# Mutations at a nanobody interface with a phage SprT-like protein

The site on this SprT-like protein from an uncultured Caudovirales phage poses a problem of mixed chemistry. It consists mostly of loops and short strands, where a leucine and prolines lie among acidic side chains and an arginine. A binder has to cover the nonpolar groups without leaving the neighbouring charges poorly solvated.

The target sequence, possibly one domain of the protein, is: MRIRIANRTWSLDFVKASEMQSRANWGECDLPTARKPMMTVRRSLAPKAMLNVTVHEMLHACRPELSEEAVKDTADIIATALYKLGARITPPTV

The starting nanobody (VHH) is: QVQLVESGGGLVQAGGSLRLSCAASGYTISNSVMGWYRQAPGKERELVAGINTSDGPPYYADSVKGRFTISRDNAKNTVYLQMNSLKPEDTAVYYCAAGKGSRIGFQYWGQGTQVTVSS

Backbone model:
């Protein structure tokens, strides 16, 4: 899907582990100066994990200066709260 | 076996310049995103510059735009940070970081090099 962040159009895609740049990663985020900036989330994640990883990568896109620790702590709080409220990620069909 | 080794830190007067180097071994930098982070005392580590594998320009934090330049030399497997017009607020430990591919999610870190800017 496409999303506007800081006056740039980003893509947010849900992909197979083999399509990640690192198969160990659950999510990945481009530098915001990439020509076609992209966030990718592993499609095979459990619902709560998928919500957490999606928030995590969006935080990287919005605030690239934040440490990984700050992004993780923030994403854990937001995703837990949204999950308890019933929020779920429905990945787009291919 | 992956090592990132920073060098070029030191003490410099405000308005001065330093060039940091990050030599990589066991890792080919040409196909990965490279970044420079800094951590000032009492602060969280922040990304100050990043260099893409894509055609896009490097990333710079607003606080260093126009003063810092990130570059790489693929033949030497080395990434650089040219720091000009240094200010006391640039005082920090600077860390080189490497990701797998074109994305944030740095998996390899150097030991850090101290940069101290006196007024």
């Amino acid at each position: 899907m496409r999303i506007r962040i800081a006056n740039r159009t980003w893509s947010l895609d849900f992909v197979k582990a083999s399509e990640m740049q690192s198969r160990a990663n659950w999510g990945e985020c481009d530098l915001p100066t990439a020509r076609k900036p992209m966030m990718t989330v592993r499609r095979s994640l459990a619902p709560k994990a998928m919500l957490n990883v999606t928030v995590h990568e969006m935080l990287h896109a919005c605030r690239p200066e934040l440490s990984e620790e700050a992004v993780k702590d923030t994403a854990d709080i937001i995703a837990t709260a949204l999950y308890k409220l019933g929020a779920r990620i429905t990945p787009p069909t291919v | 076996q992956v090592q990132l080794v920073e060098s070029g830190g030191g003490l410099v007067q405000a308005g001065g310049s330093l060039r940091l180097s990050c030599a990589a071994s066991g890792y080919t930098i040409s196909n990965s995103v490279m970044g420079w982070y800094r951590q000032a005392p009492g602060k969280e580590r922040e990304l100050v510059a990043g260099i893409n594998t894509s055609d896009g320009p490097p990333y710079y934090a607003d606080s260093v735009k126009g003063r810092f330049t990130i570059s790489r030399d693929n033949a030497k497997n080395t990434v650089y940070l040219q720091m000009n017009s240094l200010k006391p607020e640039d005082t920090a430990v600077y860390y080189c970081a490497a990701g797998k591919g074109s994305r944030i999610g740095f998996q390899y870190w150097g030991q850090g090099t101290q940069v101290t800017v006196s007024s």

Numbering runs sequentially along each chain and follows no antibody scheme. All structures and outcomes here are computed from models of the complex, and none is measured.

At the start, the binder's CDR3 lies along target residues E28 to L31, CDR2 meets target L31 to R35, and framework residue L47 contacts target E65. Each variant is built on, and compared with, the best design so far, called the incumbent.

## R103Y/G105N

R103Y/G105N, in CDR3, is a better predicted binder than the starting design. R103 forms salt bridges with target E28 and D30. Tyrosine gives these up, stays against target Q21 and E28, and hydrogen-bonds to target N25. Position 105 has no lasting contact before or after, while binder I104 newly reaches target P64. The arginine's charge therefore appears dispensable, although the two mutations cannot be separated. Both are carried forward.

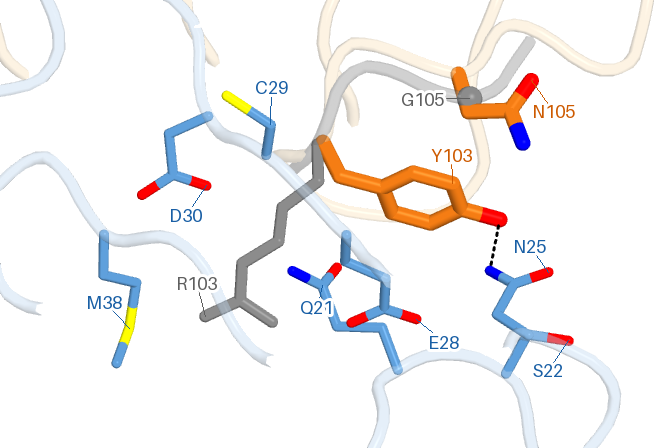
R103Y/G105N near target Q21, N25, E28 and D30, with old side chains gray, new ones orange and target residues blue. Only one of the repeated predictions is pictured each time, with dashes for its possible hydrogen bonds; the text counts only contacts that most of the models share.

## I51M/D55W

With I51M/D55W in CDR2, predicted affinity decreases sharply. No reliable pose emerges. In the incumbent, I51 only grazes target L31, whereas D55 forms a salt bridge with target R35. Replacing that carboxylate with a bulky, neutral indole is the more obvious liability, but methionine may contribute. Neither mutation is kept.

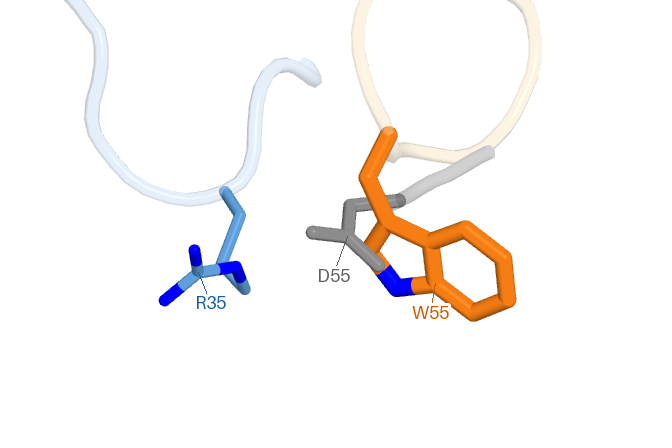
D55W beside target R35.

## G50A/S102K

Computed binding goes up with G50A/S102K. In CDR2, the added methyl group turns a marginal contact with target L31 into packing, while binder N52 loses its contact with that leucine. In CDR3, lysine keeps the backbone hydrogen bond to target Q21 but loses serine's other bonds to Q21 and D30. Binder D55 gains contact with target A34 and a hydrogen bond to the R35 backbone, though it also nears the like charge of target D30. Better packing and a positive charge near acidic residues may both help. This variant becomes the incumbent.

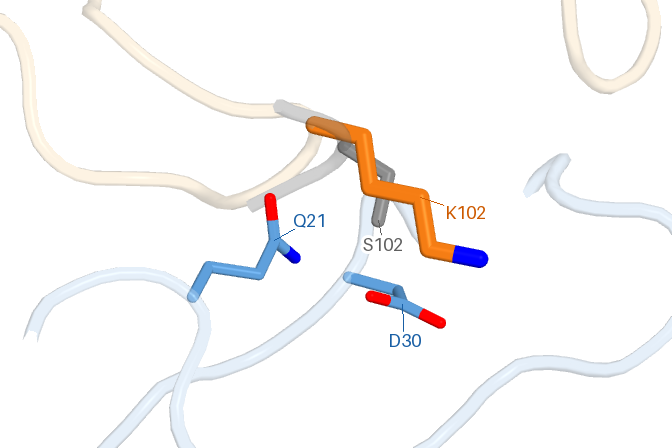
S102K with target Q21 and D30.

## P57S/I104M

P57S/I104M is far less likely to bind, by the model. The complex cannot be placed with confidence. In the incumbent, CDR2 residue P57 rests on target T33 and hydrogen-bonds to it through the backbone. CDR3 residue I104 pairs its backbone with target C29 and packs against D30, L31 and H60. Both loops change at once, so the loss cannot be assigned to either, and the pair is dropped.

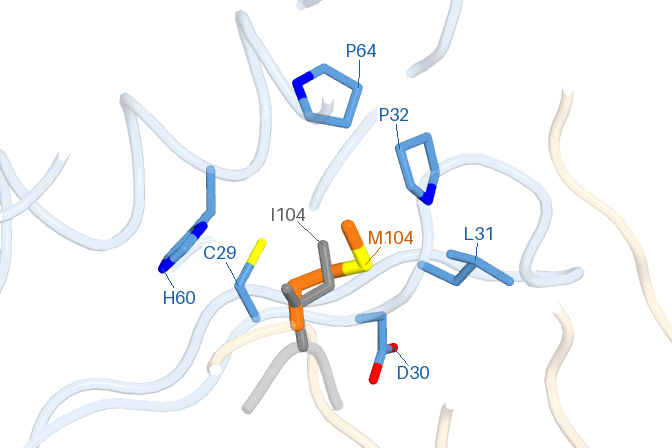
I104M among target C29, D30, L31, H60 and P64.

## S54W/G56T

S54W/G56T is a much poorer predicted binder. It yields no dependable pose and is discarded. Both original CDR2 residues make only glancing contact, S54 with target R35 and G56 with target T33 and R35. Lost contacts thus explain little. The larger side chains may instead crowd or reshape the turn that presents binder D55.

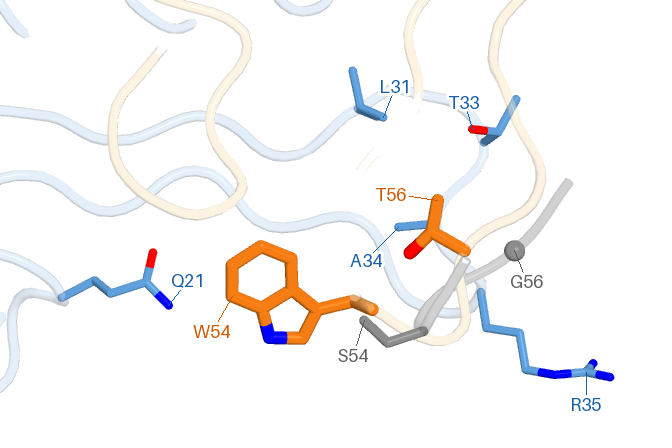
S54W/G56T near target T33, A34 and R35.

## K102S/Y103R

Predicted affinity decreases with K102S/Y103R, which restores two starting residues in CDR3. Serine recovers its hydrogen bonds to target Q21 and D30. Arginine contacts target N25 and E28, but lacks tyrosine's packing on Q21 and does not regain its former salt bridges. Binder D55 also loses its contacts with target A34 and the R35 backbone. The comparison supports K102 and Y103 as a pair, and both stay.

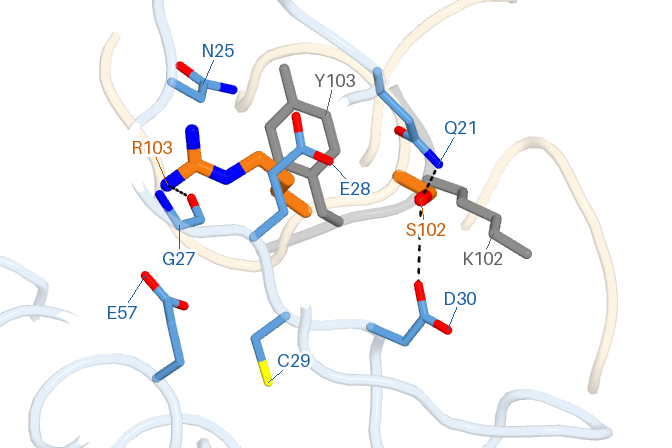
K102S/Y103R near target Q21, N25, E28 and D30.

## G56Y/P57Q

Computed binding goes down steeply with G56Y/P57Q. The model finds no convincing placement. Glycine permits backbone angles that other residues disfavor, and proline restricts the chain, so replacing both could alter how CDR2 meets target T33, where P57 packs and hydrogen-bonds. The incumbent stands.

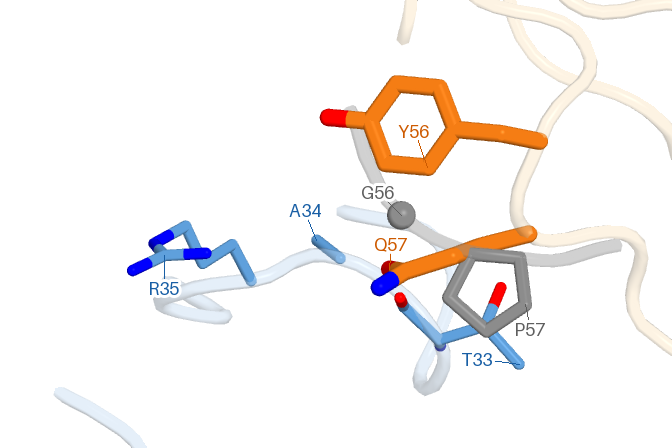
G56Y/P57Q beside target T33, A34 and R35.

## Y59S/I104L

Y59S/I104L makes binding much less likely, by the model. Its pose is unresolved. The CDR2 residue Y59 lies against target P32 and P64, a pairing of aromatic and proline rings that serine cannot reproduce. Leucine preserves the size of I104 but shifts its branch point beside target L31 and H60. Either change could weaken nonpolar packing, and neither is retained.

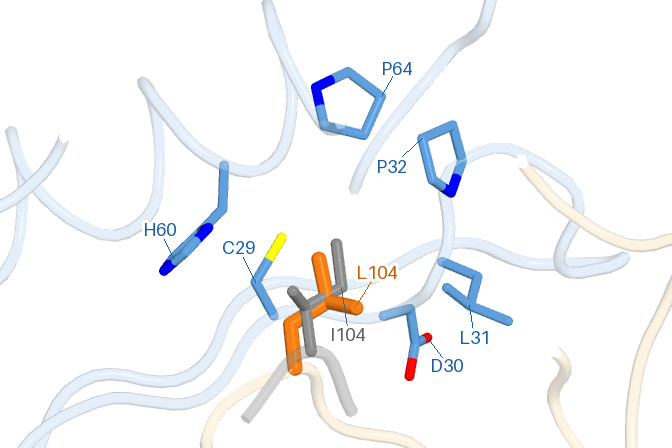
I104L near target D30, L31, H60 and P64.

## G56Y/Y59V

G56Y/Y59V brings a large decrease in predicted affinity. Again there is no trustworthy pose. Valine is hydrophobic but probably too short to replace the ring of Y59 against target P32 and P64. The simultaneous loss of glycine near target T33 prevents a clean attribution. The variant is set aside.

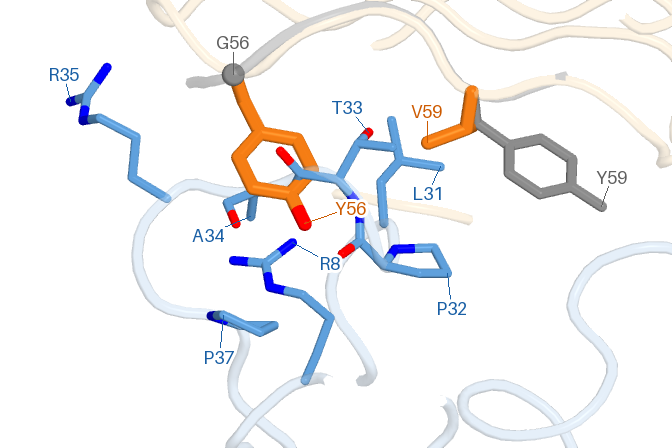
G56Y/Y59V laid onto the earlier design's pose, near target P32, T33 and R35.

## A50F/S54E

By the model, A50F/S54E is far less likely to bind. No well-defined complex results. A50 already reaches target L31, so a phenyl ring may overfill that space. Glutamate at 54 could in principle pair with target R35, but it also adds negative charge next to binder D55, which is already close to target D30. Both mutations are rejected.

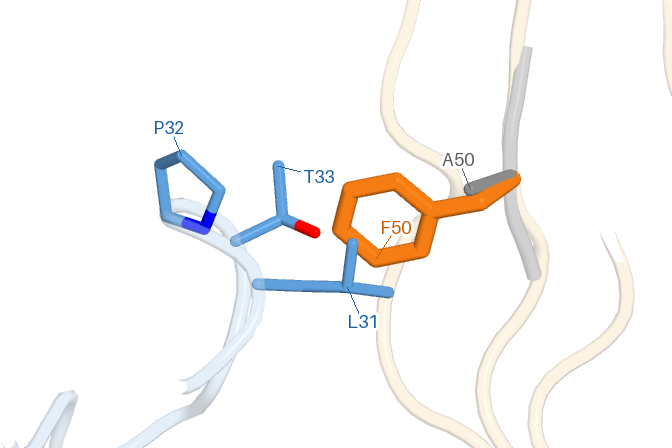
A50F laid onto the earlier design's pose, near target L31, P32 and T33.

## G56K/I104L

G56K/I104L is a far poorer predicted binder. Its position on the target is uncertain. Lysine would put a positive charge close to target R35, and leucine changes the shape presented to target L31 and H60. Both I104L variants fare badly, but each carries a second mutation that could be responsible. The incumbent is unchanged.

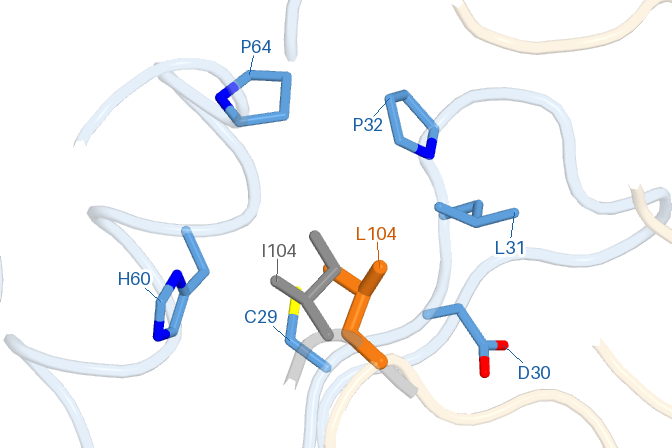
I104L with target C29, D30, L31 and H60.

## V33M/I104N

Computed binding goes down greatly with V33M/I104N. The prediction does not settle on a pose. Binder V33, in CDR1, and I104 both pack against target L31. Methionine lengthens one side chain while asparagine makes the other polar, which plausibly disrupts the hydrophobic cover around that leucine. Neither is carried forward.

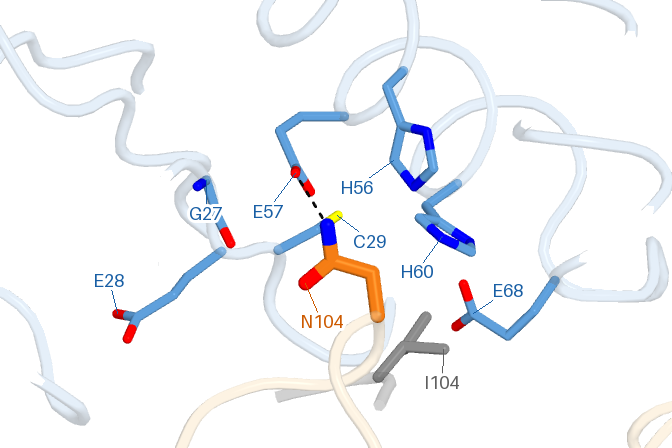
I104N near target E28, C29, E57 and H60.

## A50M/S54K

Predicted affinity decreases markedly with A50M/S54K. A pose is retained: methionine still packs on target L31, and lysine trades serine's slight contact with target R35 for a salt bridge with D30. Binder N52, Y59 and K102 also gain packing. However, binder L47 loses its backbone hydrogen bond to target E65, and binder D55 leaves target A34. The larger residues may shift the whole nanobody at a cost that the new contacts do not repay. A50 and S54 remain.

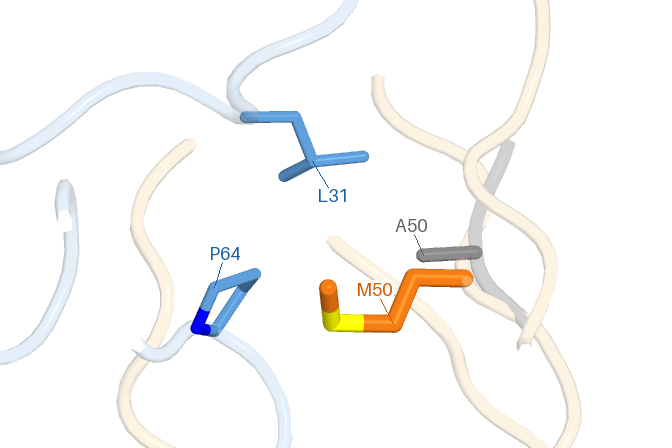
A50M near target L31 and P64.

## G99S/I104M

G99S/I104M, in CDR3, is a much better predicted binder. Methionine keeps the backbone pairing with target C29 and the packing on D30 and L31, but reaches P64 in place of H60. Position 99 makes no persistent contact as either residue. Nearby, binder K102 gains a salt bridge with target D30, Y103 packs on D30 while losing its bond to target N25, and N105 hydrogen-bonds to the target G27 backbone.

These changes suggest that the whole loop seats better. Since I104M fares badly alongside P57S, either that partner causes the earlier loss or methionine needs S99. Both mutations enter the incumbent.

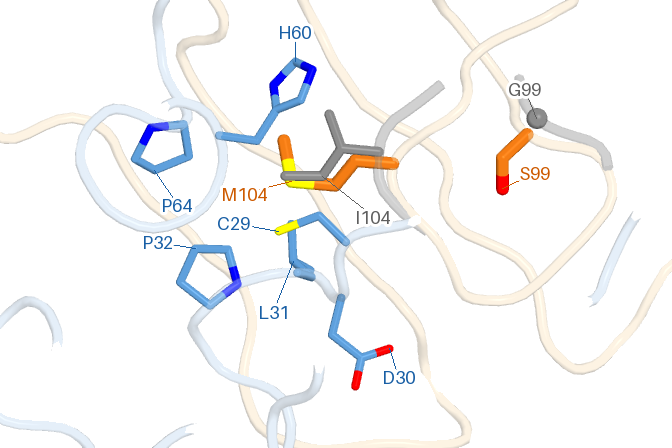
G99S/I104M near target C29, D30, L31, H60 and P64.

## G56Y/P57S

G56Y/P57S is less likely to bind than the new incumbent, by the model. Serine preserves proline's packing and backbone hydrogen bond at target T33, while tyrosine loses glycine's light touch on target T33 and R35 and finds no stable partner. The contacts barely explain the decline, which may reflect loop conformation. The pair is not adopted.

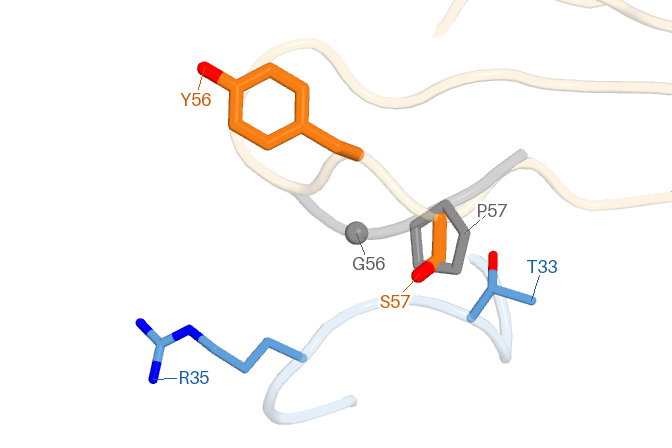
G56Y/P57S beside target T33 and R35.

## P57S/P58A

With P57S/P58A, computed binding goes down substantially. Serine now only brushes target L31 and T33, and the backbone hydrogen bond to T33 passes to A58, where proline made little contact. Binder D55 loses target A34 and the R35 backbone, and binder K102 loses its salt bridge with target D30. Removing both prolines probably loosens CDR2, with effects reaching CDR3. The incumbent is retained.

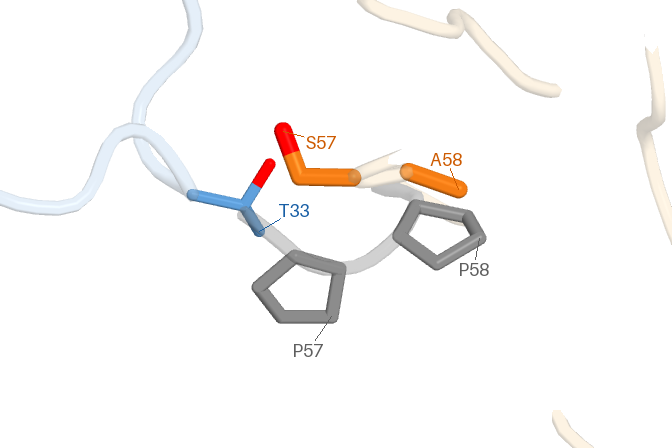
P57S/P58A beside target T33.

## What the target asks of a binder

The best design carries G50A/G99S/S102K/R103Y/I104M/G105N. It is a far better predicted binder than the start, and its interface is modelled with confidence.

Its sequence is: QVQLVESGGGLVQAGGSLRLSCAASGYTISNSVMGWYRQAPGKERELVAAINTSDGPPYYADSVKGRFTISRDNAKNTVYLQMNSLKPEDTAVYYCAASKGKYMNFQYWGQGTQVTVSS

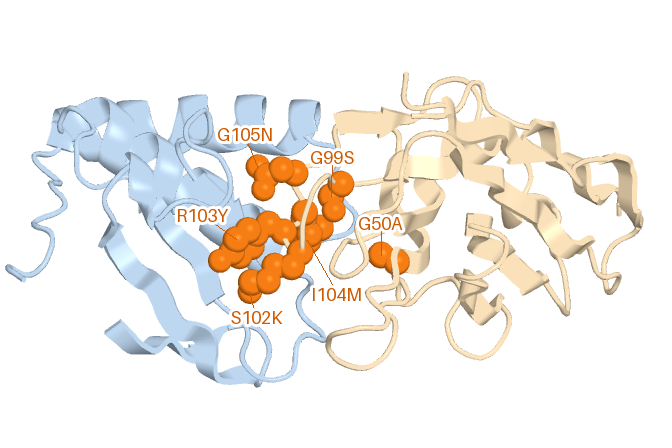
The final complex, with the target pale blue, the binder pale orange and side chains that differ from the start as orange spheres.

Because mutations come in pairs, preferences at single positions are inferences. The predictions favor a close nonpolar fit around target L31, supplied by compact V33 and A50 in the binder, aromatic Y59 and flexible M104. The last two also cover target P64. Backbone hydrogen bonds appear to set the register, joining binder M104 to target C29, P57 to target T33 and L47 to target E65.

Around that core, the models favor lysine at binder position 102 for target D30, aspartate at 55 for target R35, and tyrosine at 103 across target Q21, E28 and M38. Binder N105 adds a bond to the target G27 backbone, and S99 accompanies the favored CDR3 without a steady contact of its own.

The predictions disfavor bulk at binder positions 50 and 54, loss of the ring at 59, and leucine or asparagine at 104 in the combinations tried. Every variant that alters CDR2 between S54 and Y59 is a poorer predicted binder, even one that gains a salt bridge, so the models favor leaving that segment, with its glycine and prolines, intact.